Fitting a nanobody to a Cyanovirin-N domain protein

How does a binder cover exposed aromatic rings without stranding the polar groups around them? That is the problem posed by this site on a Cyanovirin-N domain-containing protein from Cladosporiaceae, where tryptophan, proline and tyrosine lie among amides and charged side chains. All structures and binding effects described here are inferred by computation, not observed in experiments.

The target sequence is: MKPSTILPILILLFPQALAATDYQNAMTCGQRFPRINGAIEKFCYKKNTSGVVTNDLVIPSAYASIGSMFYGLRGNKLVVQITGQCSPAQWVPAQWCLSQFHEMCAQASHPLGWTWRNYGNYGCQRFEIKGG

The starting nanobody is: QVQLQESGGGLVQPGGSLRLSCAASGRSFSNYIDGWFRQAPGKGREFVASINSSGSSTDYTDSVKGRFTISRDNAKNTMYLQMNNLKPEDTATYYCARNELYRSGGRPSNANHWGQGTQVTVSS

Here is the predicted structure of the unmutated complex.
Amino acid sequence: MKPSTILPILILLFPQALAATDYQNAMTCGQRFPRINGAIEKFCYKKNTSGVVTNDLVIPSAYASIGSMFYGLRGNKLVVQITGQCSPAQWVPAQWCLSQFHEMCAQASHPLGWTWRNYGNYGCQRFEIKGG
Amino acid sequence: QVQLQESGGGLVQPGGSLRLSCAASGRSFSNYIDGWFRQAPGKGREFVASINSSGSSTDYTDSVKGRFTISRDNAKNTMYLQMNNLKPEDTATYYCARNELYRSGGRPSNANHWGQGTQVTVSS
Repeated sequence: MKPSTILPILILLFPQALAATDYQNAMTCGQRFPRINGAIEKFCYKKNTSGVVTNDLVIPSAYASIGSMFYGLRGNKLVVQITGQCSPAQWVPAQWCLSQFHEMCAQASHPLGWTWRNYGNYGCQRFEIKGG
Repeated sequence: QVQLQESGGGLVQPGGSLRLSCAASGRSFSNYIDGWFRQAPGKGREFVASINSSGSSTDYTDSVKGRFTISRDNAKNTMYLQMNNLKPEDTATYYCARNELYRSGGRPSNANHWGQGTQVTVSS
């Protein structure tokens, strides 16, 4: 007679359904792609000419489509941007800009961090991290 | 679906005051940010102020700091913009907005809602 129930694998049968917090996603992004993480913060904290965060990011806009350009660890050009044609224009609060990009970055499967997702009403906000 | 309705606009002399209200109705997710935007004729819509759902965090564009105060009353599901020392440059249609962050089927999403607008005219 032998008891046969040791299940260290039961965790695999019932995976945690909870989404990572923005803090966890930002930490993961910073570990995997520190240059992308910095570009996300620079882009989402849009500033006026006096250096003050304005929280006025709308899609479409020139600021959003131009994006934040930077160089990765291999010297490759990268861009963090939001494109798409929202009508009427859609506000993206800085907090949502950060949390959505952090999750994209943390979950990116491409080794250089390239990824995109659509957000907003009817998916018209195309969040992108891409090569230049 | 969230619906937003502004009220409280009108005609006022320079130096005067107005209080705008934005009443929200319908089903809403609990994680959201509300804001006020304004649009003058021939110009794009510009950010004025924002407040989070608890009321603990606010933000203002530079040209209104010290003159405008955003607040909320969650028992009434209503956001306010107290506008003091009004200037002709403040003349615009004022819109309230709500942007909700939520998950659907495990995927992140957001929903952006606009009100219909209320006119504010500052003129002698």

Residues are numbered sequentially along each chain, not by an antibody scheme. Each trial mutates the incumbent, the best nanobody so far, and is compared with it.

What happens with P108R and S109F, both in CDR3? Predicted binding is essentially unchanged, and the starting design stays. Binder Pro108 rests against target Glu103 and Tyr119, whereas arginine keeps Tyr119, leaves Glu103 and hydrogen-bonds to target Ser99 and Gln100. This may be an even trade. The new phenylalanine finds no lasting partner.

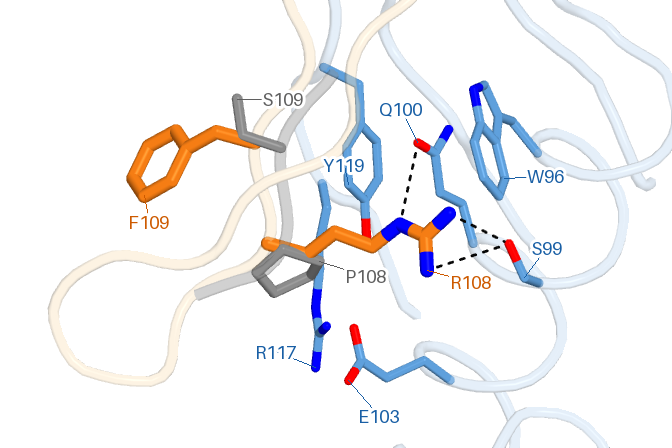
P108R and S109F near target Ser99, Gln100, Glu103 and Tyr119, with old side chains gray, new ones orange and target residues blue. Here and below, any dashes link polar atoms that lie close in one sampled model; only those that persist from model to model count as bonds in the text.

What about S57Y in CDR2 with P108S in CDR3? Predicted affinity increases, and both mutations enter the incumbent. Binder position 57 makes no stable target contact before or after. Ser108 replaces proline's packing with side-chain and backbone hydrogen bonds to target Glu103, though binder Asn99 loses a hydrogen bond to target Trp96. Serine offers a hydroxyl and a backbone NH that proline lacks, making it the likelier contributor.

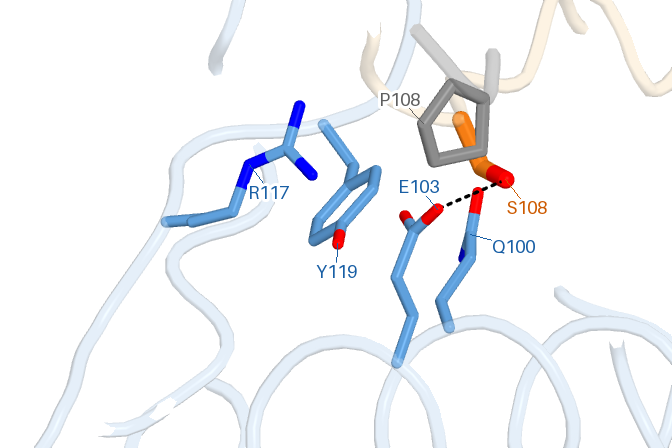
P108S beside target Gln100, Glu103 and Tyr119.

How does the design respond to I33A in CDR1 and L101P in CDR3? Predicted binding is greatly reduced, and the incumbent stays. Binder Ile33 lies against target Trp91, Pro93, Gln95 and Trp96, and binder Leu101 against target Trp96 and Gln100. The variant cannot be placed reliably. Alanine may cover too little surface, or proline may distort the loop.

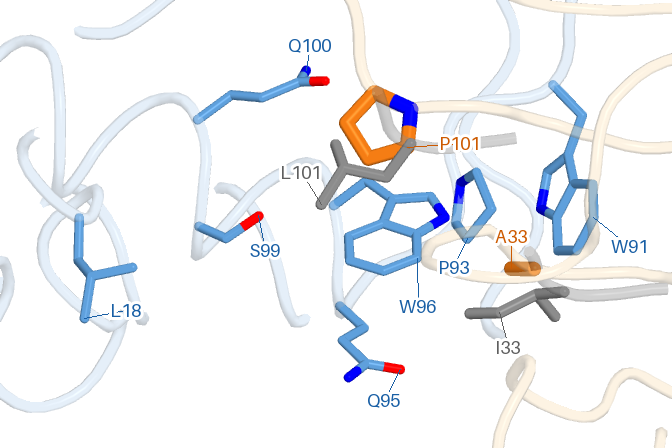
I33A and L101P with target Trp91, Pro93, Trp96 and Gln100.

What follows from N31V in CDR1 and E100L in CDR3? This is a much poorer predicted binder and is set aside. In the incumbent, Asn31 leans on target Trp96, while Glu100 only grazes it. The variant has no dependable binding geometry, so contacts cannot explain the loss, but adding hydrophobic groups near a tryptophan is evidently not enough.

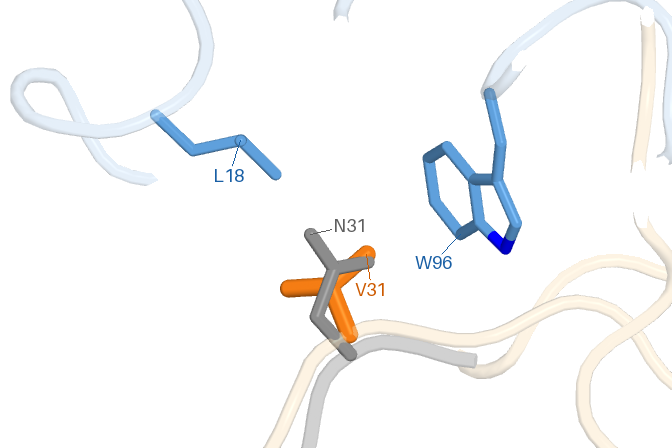
N31V near target Leu18 and Trp96, with the variant laid onto the earlier design's pose.

How do I33H in CDR1 and A97F in CDR3 fare? The pair is computed to be strongly unfavorable and is dropped. Histidine retains isoleucine's contacts with target Trp91, Pro93 and Trp96 and hydrogen-bonds to Gln95. Phenylalanine touches target Trp91, as alanine does. In the binder's framework, Phe47 gains contact with that ring and Trp114 loses it, suggesting that the added bulk disturbs a close fit.

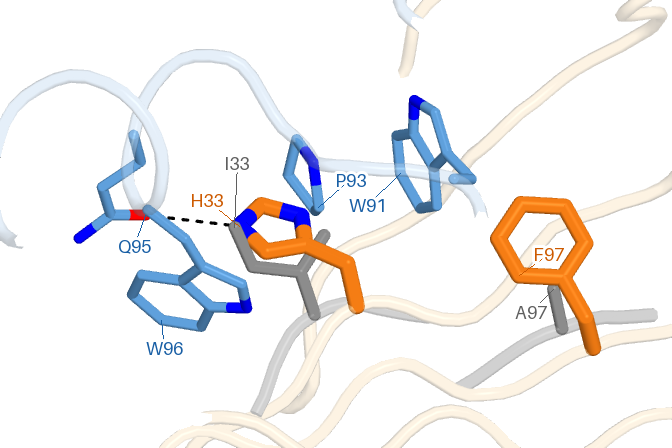
I33H and A97F around target Trp91, Pro93, Gln95 and Trp96.

What do S53W in CDR2 and S109D in CDR3 bring? Predicted binding is improved, and both are carried forward. Neither residue at binder position 53 engages the target steadily. At 109, a serine that only brushes the surface becomes an aspartate that sits against target Tyr119 and hydrogen-bonds to the Gly120 backbone. A carboxylate is a good acceptor for a backbone NH, which plausibly explains the gain, although the mutations are not separated.

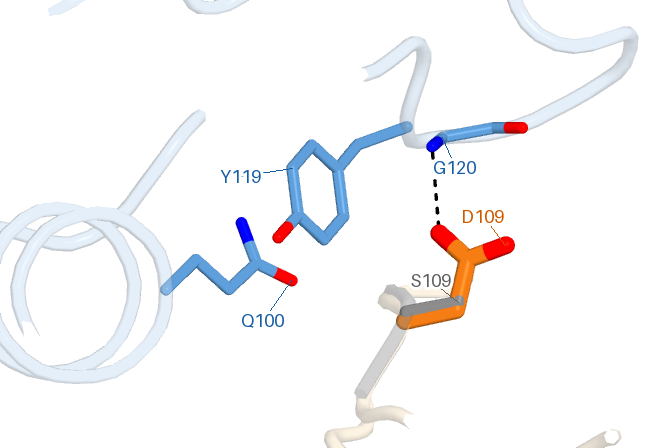
S109D with target Gln100, Tyr119 and Gly120.

Where do D34F in CDR1 and S108K in CDR3 lead? Predicted affinity is lower, so neither is kept. Binder position 34 remains at the fringe of target Trp91. Lysine gains a salt bridge to target Asp22 and a hydrogen bond to Ser99, but gives up serine's side-chain bond to target Glu103. The new contacts may not repay the cost of ordering a long side chain, or the phenylalanine may disturb the nanobody itself.

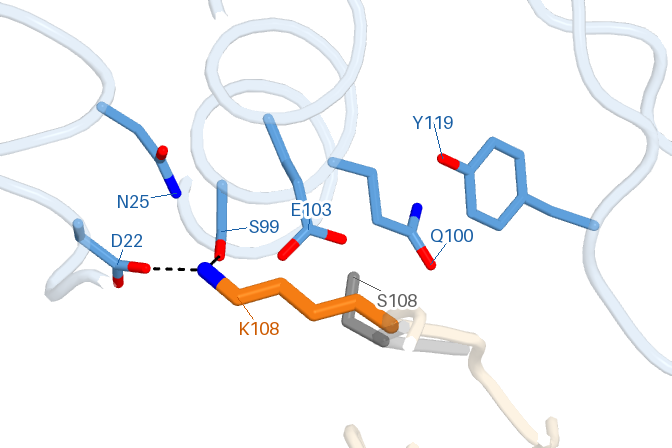
S108K among target Asp22, Ser99 and Glu103.

What is the effect of A97G and L101F, both in CDR3? Predicted affinity decreases sharply, and the incumbent stands. No trustworthy pose emerges. Glycine removes the methyl group that meets target Trp91 and may loosen the backbone, while phenylalanine may fit poorly where leucine meets target Trp96 and Gln100. Either could be responsible.

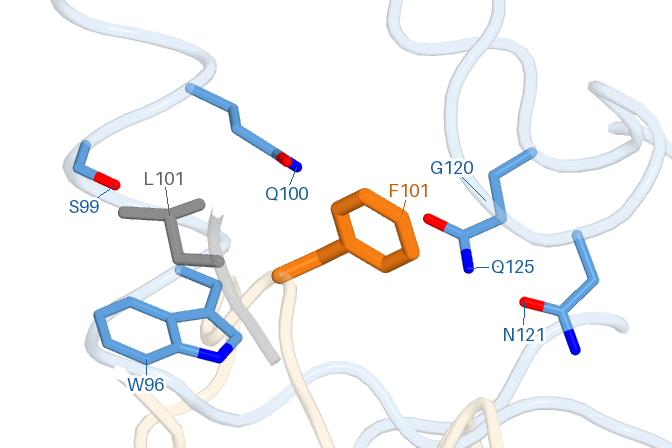
L101F near target Trp96 and Gln100, with the variant superimposed on the earlier design's pose.

What if CDR3 takes N99V and L101S? The result is a better predicted binder and becomes the incumbent. Valine exchanges asparagine's hydrogen bond to the target Trp91 backbone for packing against that residue, while keeping contact with target Pro93 and Trp96 and a backbone hydrogen bond to the latter. Binder Ser101 still touches target Trp96 but no longer reaches Gln100. Binder Phe47 gains packing against target Trp91 as binder Asn112 loses it. A compact nonpolar group probably suits the space among these rings, though serine may share the credit.

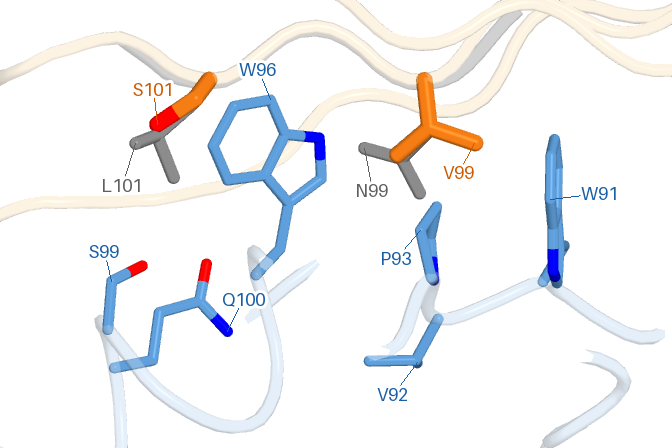
N99V and L101S with target Trp91, Pro93, Trp96 and Gln100.

How do the CDR1 mutations D34I and G35A turn out? Predicted affinity is far lower, and both are discarded. The original residues hardly reach target Trp91, and the variant has no reliable placement, so direct contacts offer no explanation. These positions may instead support the nanobody's own shape.

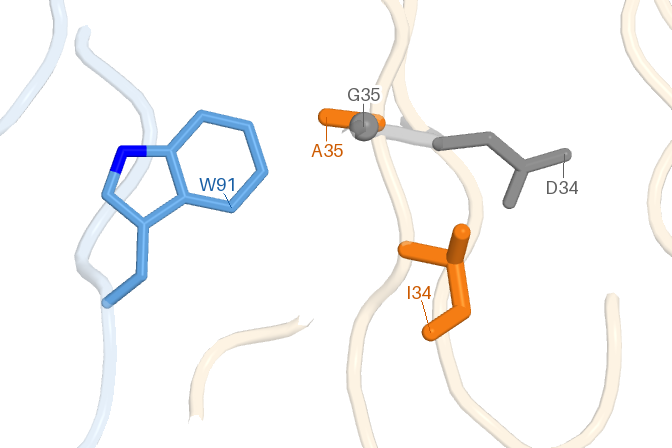
D34I and G35A beside target Trp91.

What comes of S108P and N112V in CDR3? Predicted binding is greatly reduced, leaving the incumbent in place. Proline forfeits serine's hydrogen bonds to target Glu103. Valine preserves contacts with target Gln90 and Asn121 but cannot reproduce asparagine's side-chain bond to the target Trp91 backbone. Binder Arg107 and Asn110 also lose hydrogen bonds, to target Asn118 and Gln100 respectively, suggesting that the loop's polar contacts depend on one another.

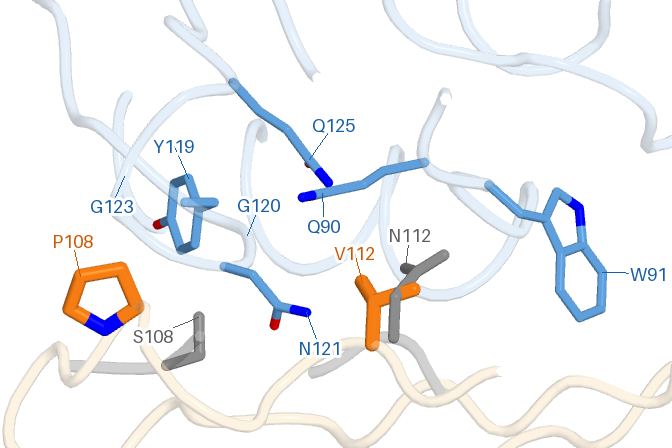
S108P and N112V with target Gln90, Trp91, Tyr119 and Asn121.

And S108T with N112H, at the same positions? Predicted binding is about unchanged, so the incumbent is retained. Threonine keeps the hydrogen bonds to target Glu103, and histidine keeps those to the target Trp91 backbone and Asn121. Each adds packing without evident benefit, so preserving the polar contacts seems to matter more than enlarging these side chains.

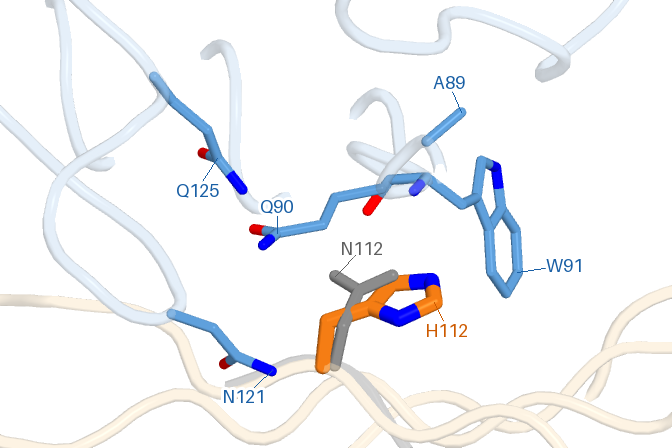
N112H near target Gln90, Trp91 and Asn121.

What happens when S101L and D109S restore the starting residues at those CDR3 positions? Predicted affinity decreases, and the reversions are not adopted. Leucine regains target Gln100, and binder Asp62 picks up contact with target Val52, but serine loses aspartate's hold on target Tyr119 and Gly120. This supports a useful role for binder Asp109 without isolating it.

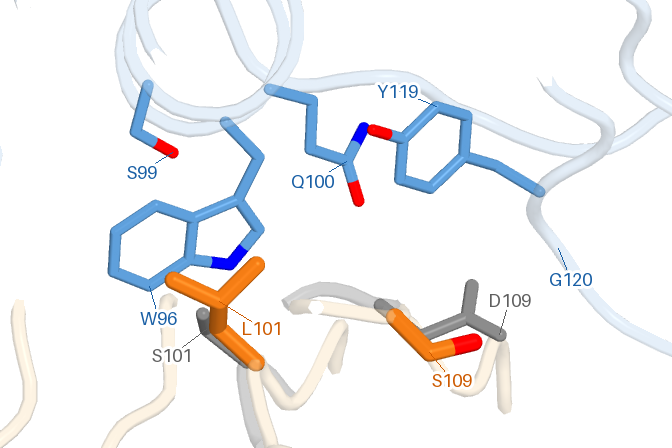
S101L and D109S with target Trp96, Gln100, Tyr119 and Gly120.

How does CDR3 respond to N110E and A111N? The change is computed to be unfavorable and is left behind. Binder Asn110 hydrogen-bonds to target Gln100 and Gln125, whereas glutamate moves to target Asn121 and Tyr122. Binder Asn111 gains a backbone hydrogen bond to target Asn121, which alanine only skims, and binder Asp109 slips off target Tyr119. The new contacts apparently do not replace the old network.

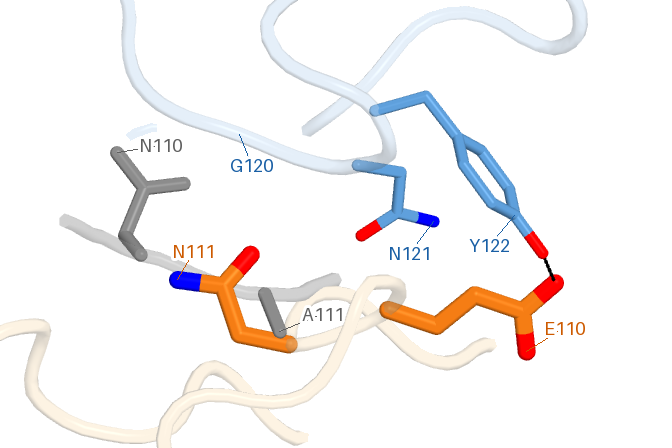
N110E and A111N near target Gly120, Asn121 and Tyr122, with the old binder laid onto the new pose.

What do R107K and N110M do in the same loop? They give a much poorer predicted binder, and the incumbent holds. Lysine still lies against target Arg117 but lacks arginine's hydrogen bond to the target Asn118 backbone. Methionine nestles against target Val92, Trp96, Gln100 and Phe127, giving up asparagine's hydrogen bonds. Packing seems a poor substitute for those bonds, though either mutation could drive the loss.

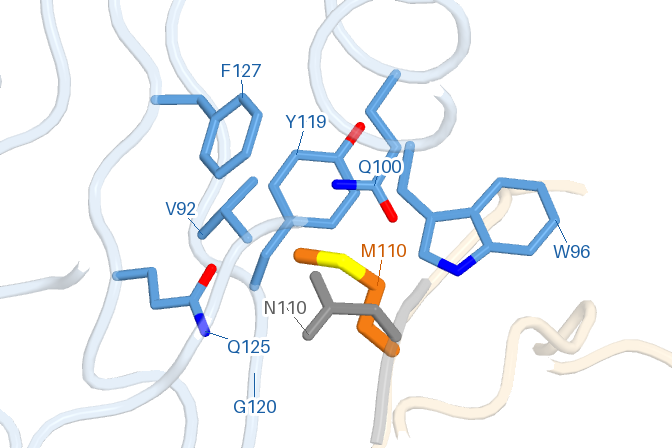
N110M among target Val92, Trp96, Gln100, Gln125 and Phe127.

The best design overall carries S53W, S57Y, N99V, L101S, P108S and S109D. Its predicted affinity is far higher than that of the start, and its interface is modelled with confidence.

Its sequence is: QVQLQESGGGLVQPGGSLRLSCAASGRSFSNYIDGWFRQAPGKGREFVASINWSGSYTDYTDSVKGRFTISRDNAKNTMYLQMNNLKPEDTATYYCARVESYRSGGRSDNANHWGQGTQVTVSS

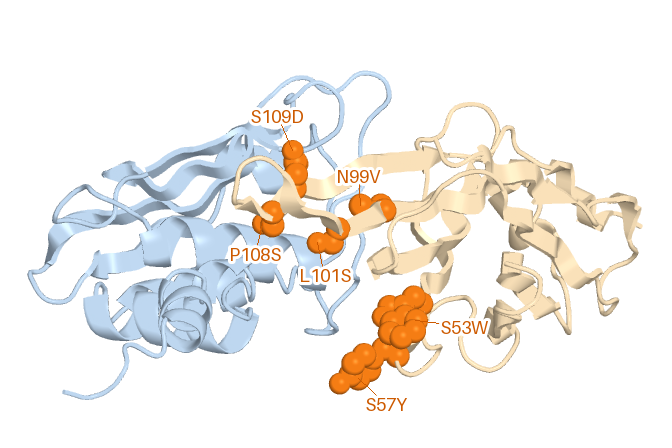
The final complex, with the target pale blue, the binder pale orange and side chains that differ from the start as orange spheres.

What, then, does this target want? The predictions favor close nonpolar cover for target Trp91, Pro93 and Trp96, supplied by the binder's compact Ile33, Ala97 and Val99 and its framework aromatics Phe37, Phe47 and Trp114, with small polar Asn31 and Ser101 alongside.

Around that patch, they favor polar partners in CDR3: serine or threonine at 108 and the positive charge of binder Arg103 for target Glu103, aspartate at 109 for the target Gly120 backbone, and asparagine at 110 for target Gln100 and Gln125. Arginine at 107 and asparagine or histidine at 112 bond to the target's backbone. Binder Trp53 and Tyr57 have no demonstrated role.

Because the mutations come in pairs, the warnings are tentative. The predictions argue against resizing binder positions 33 and 97, enlarging 34 and 35, making 31 and 100 hydrophobic, placing proline or phenylalanine at 101, and trading the hydrogen bonds at 108, 110 and 112 for nonpolar side chains.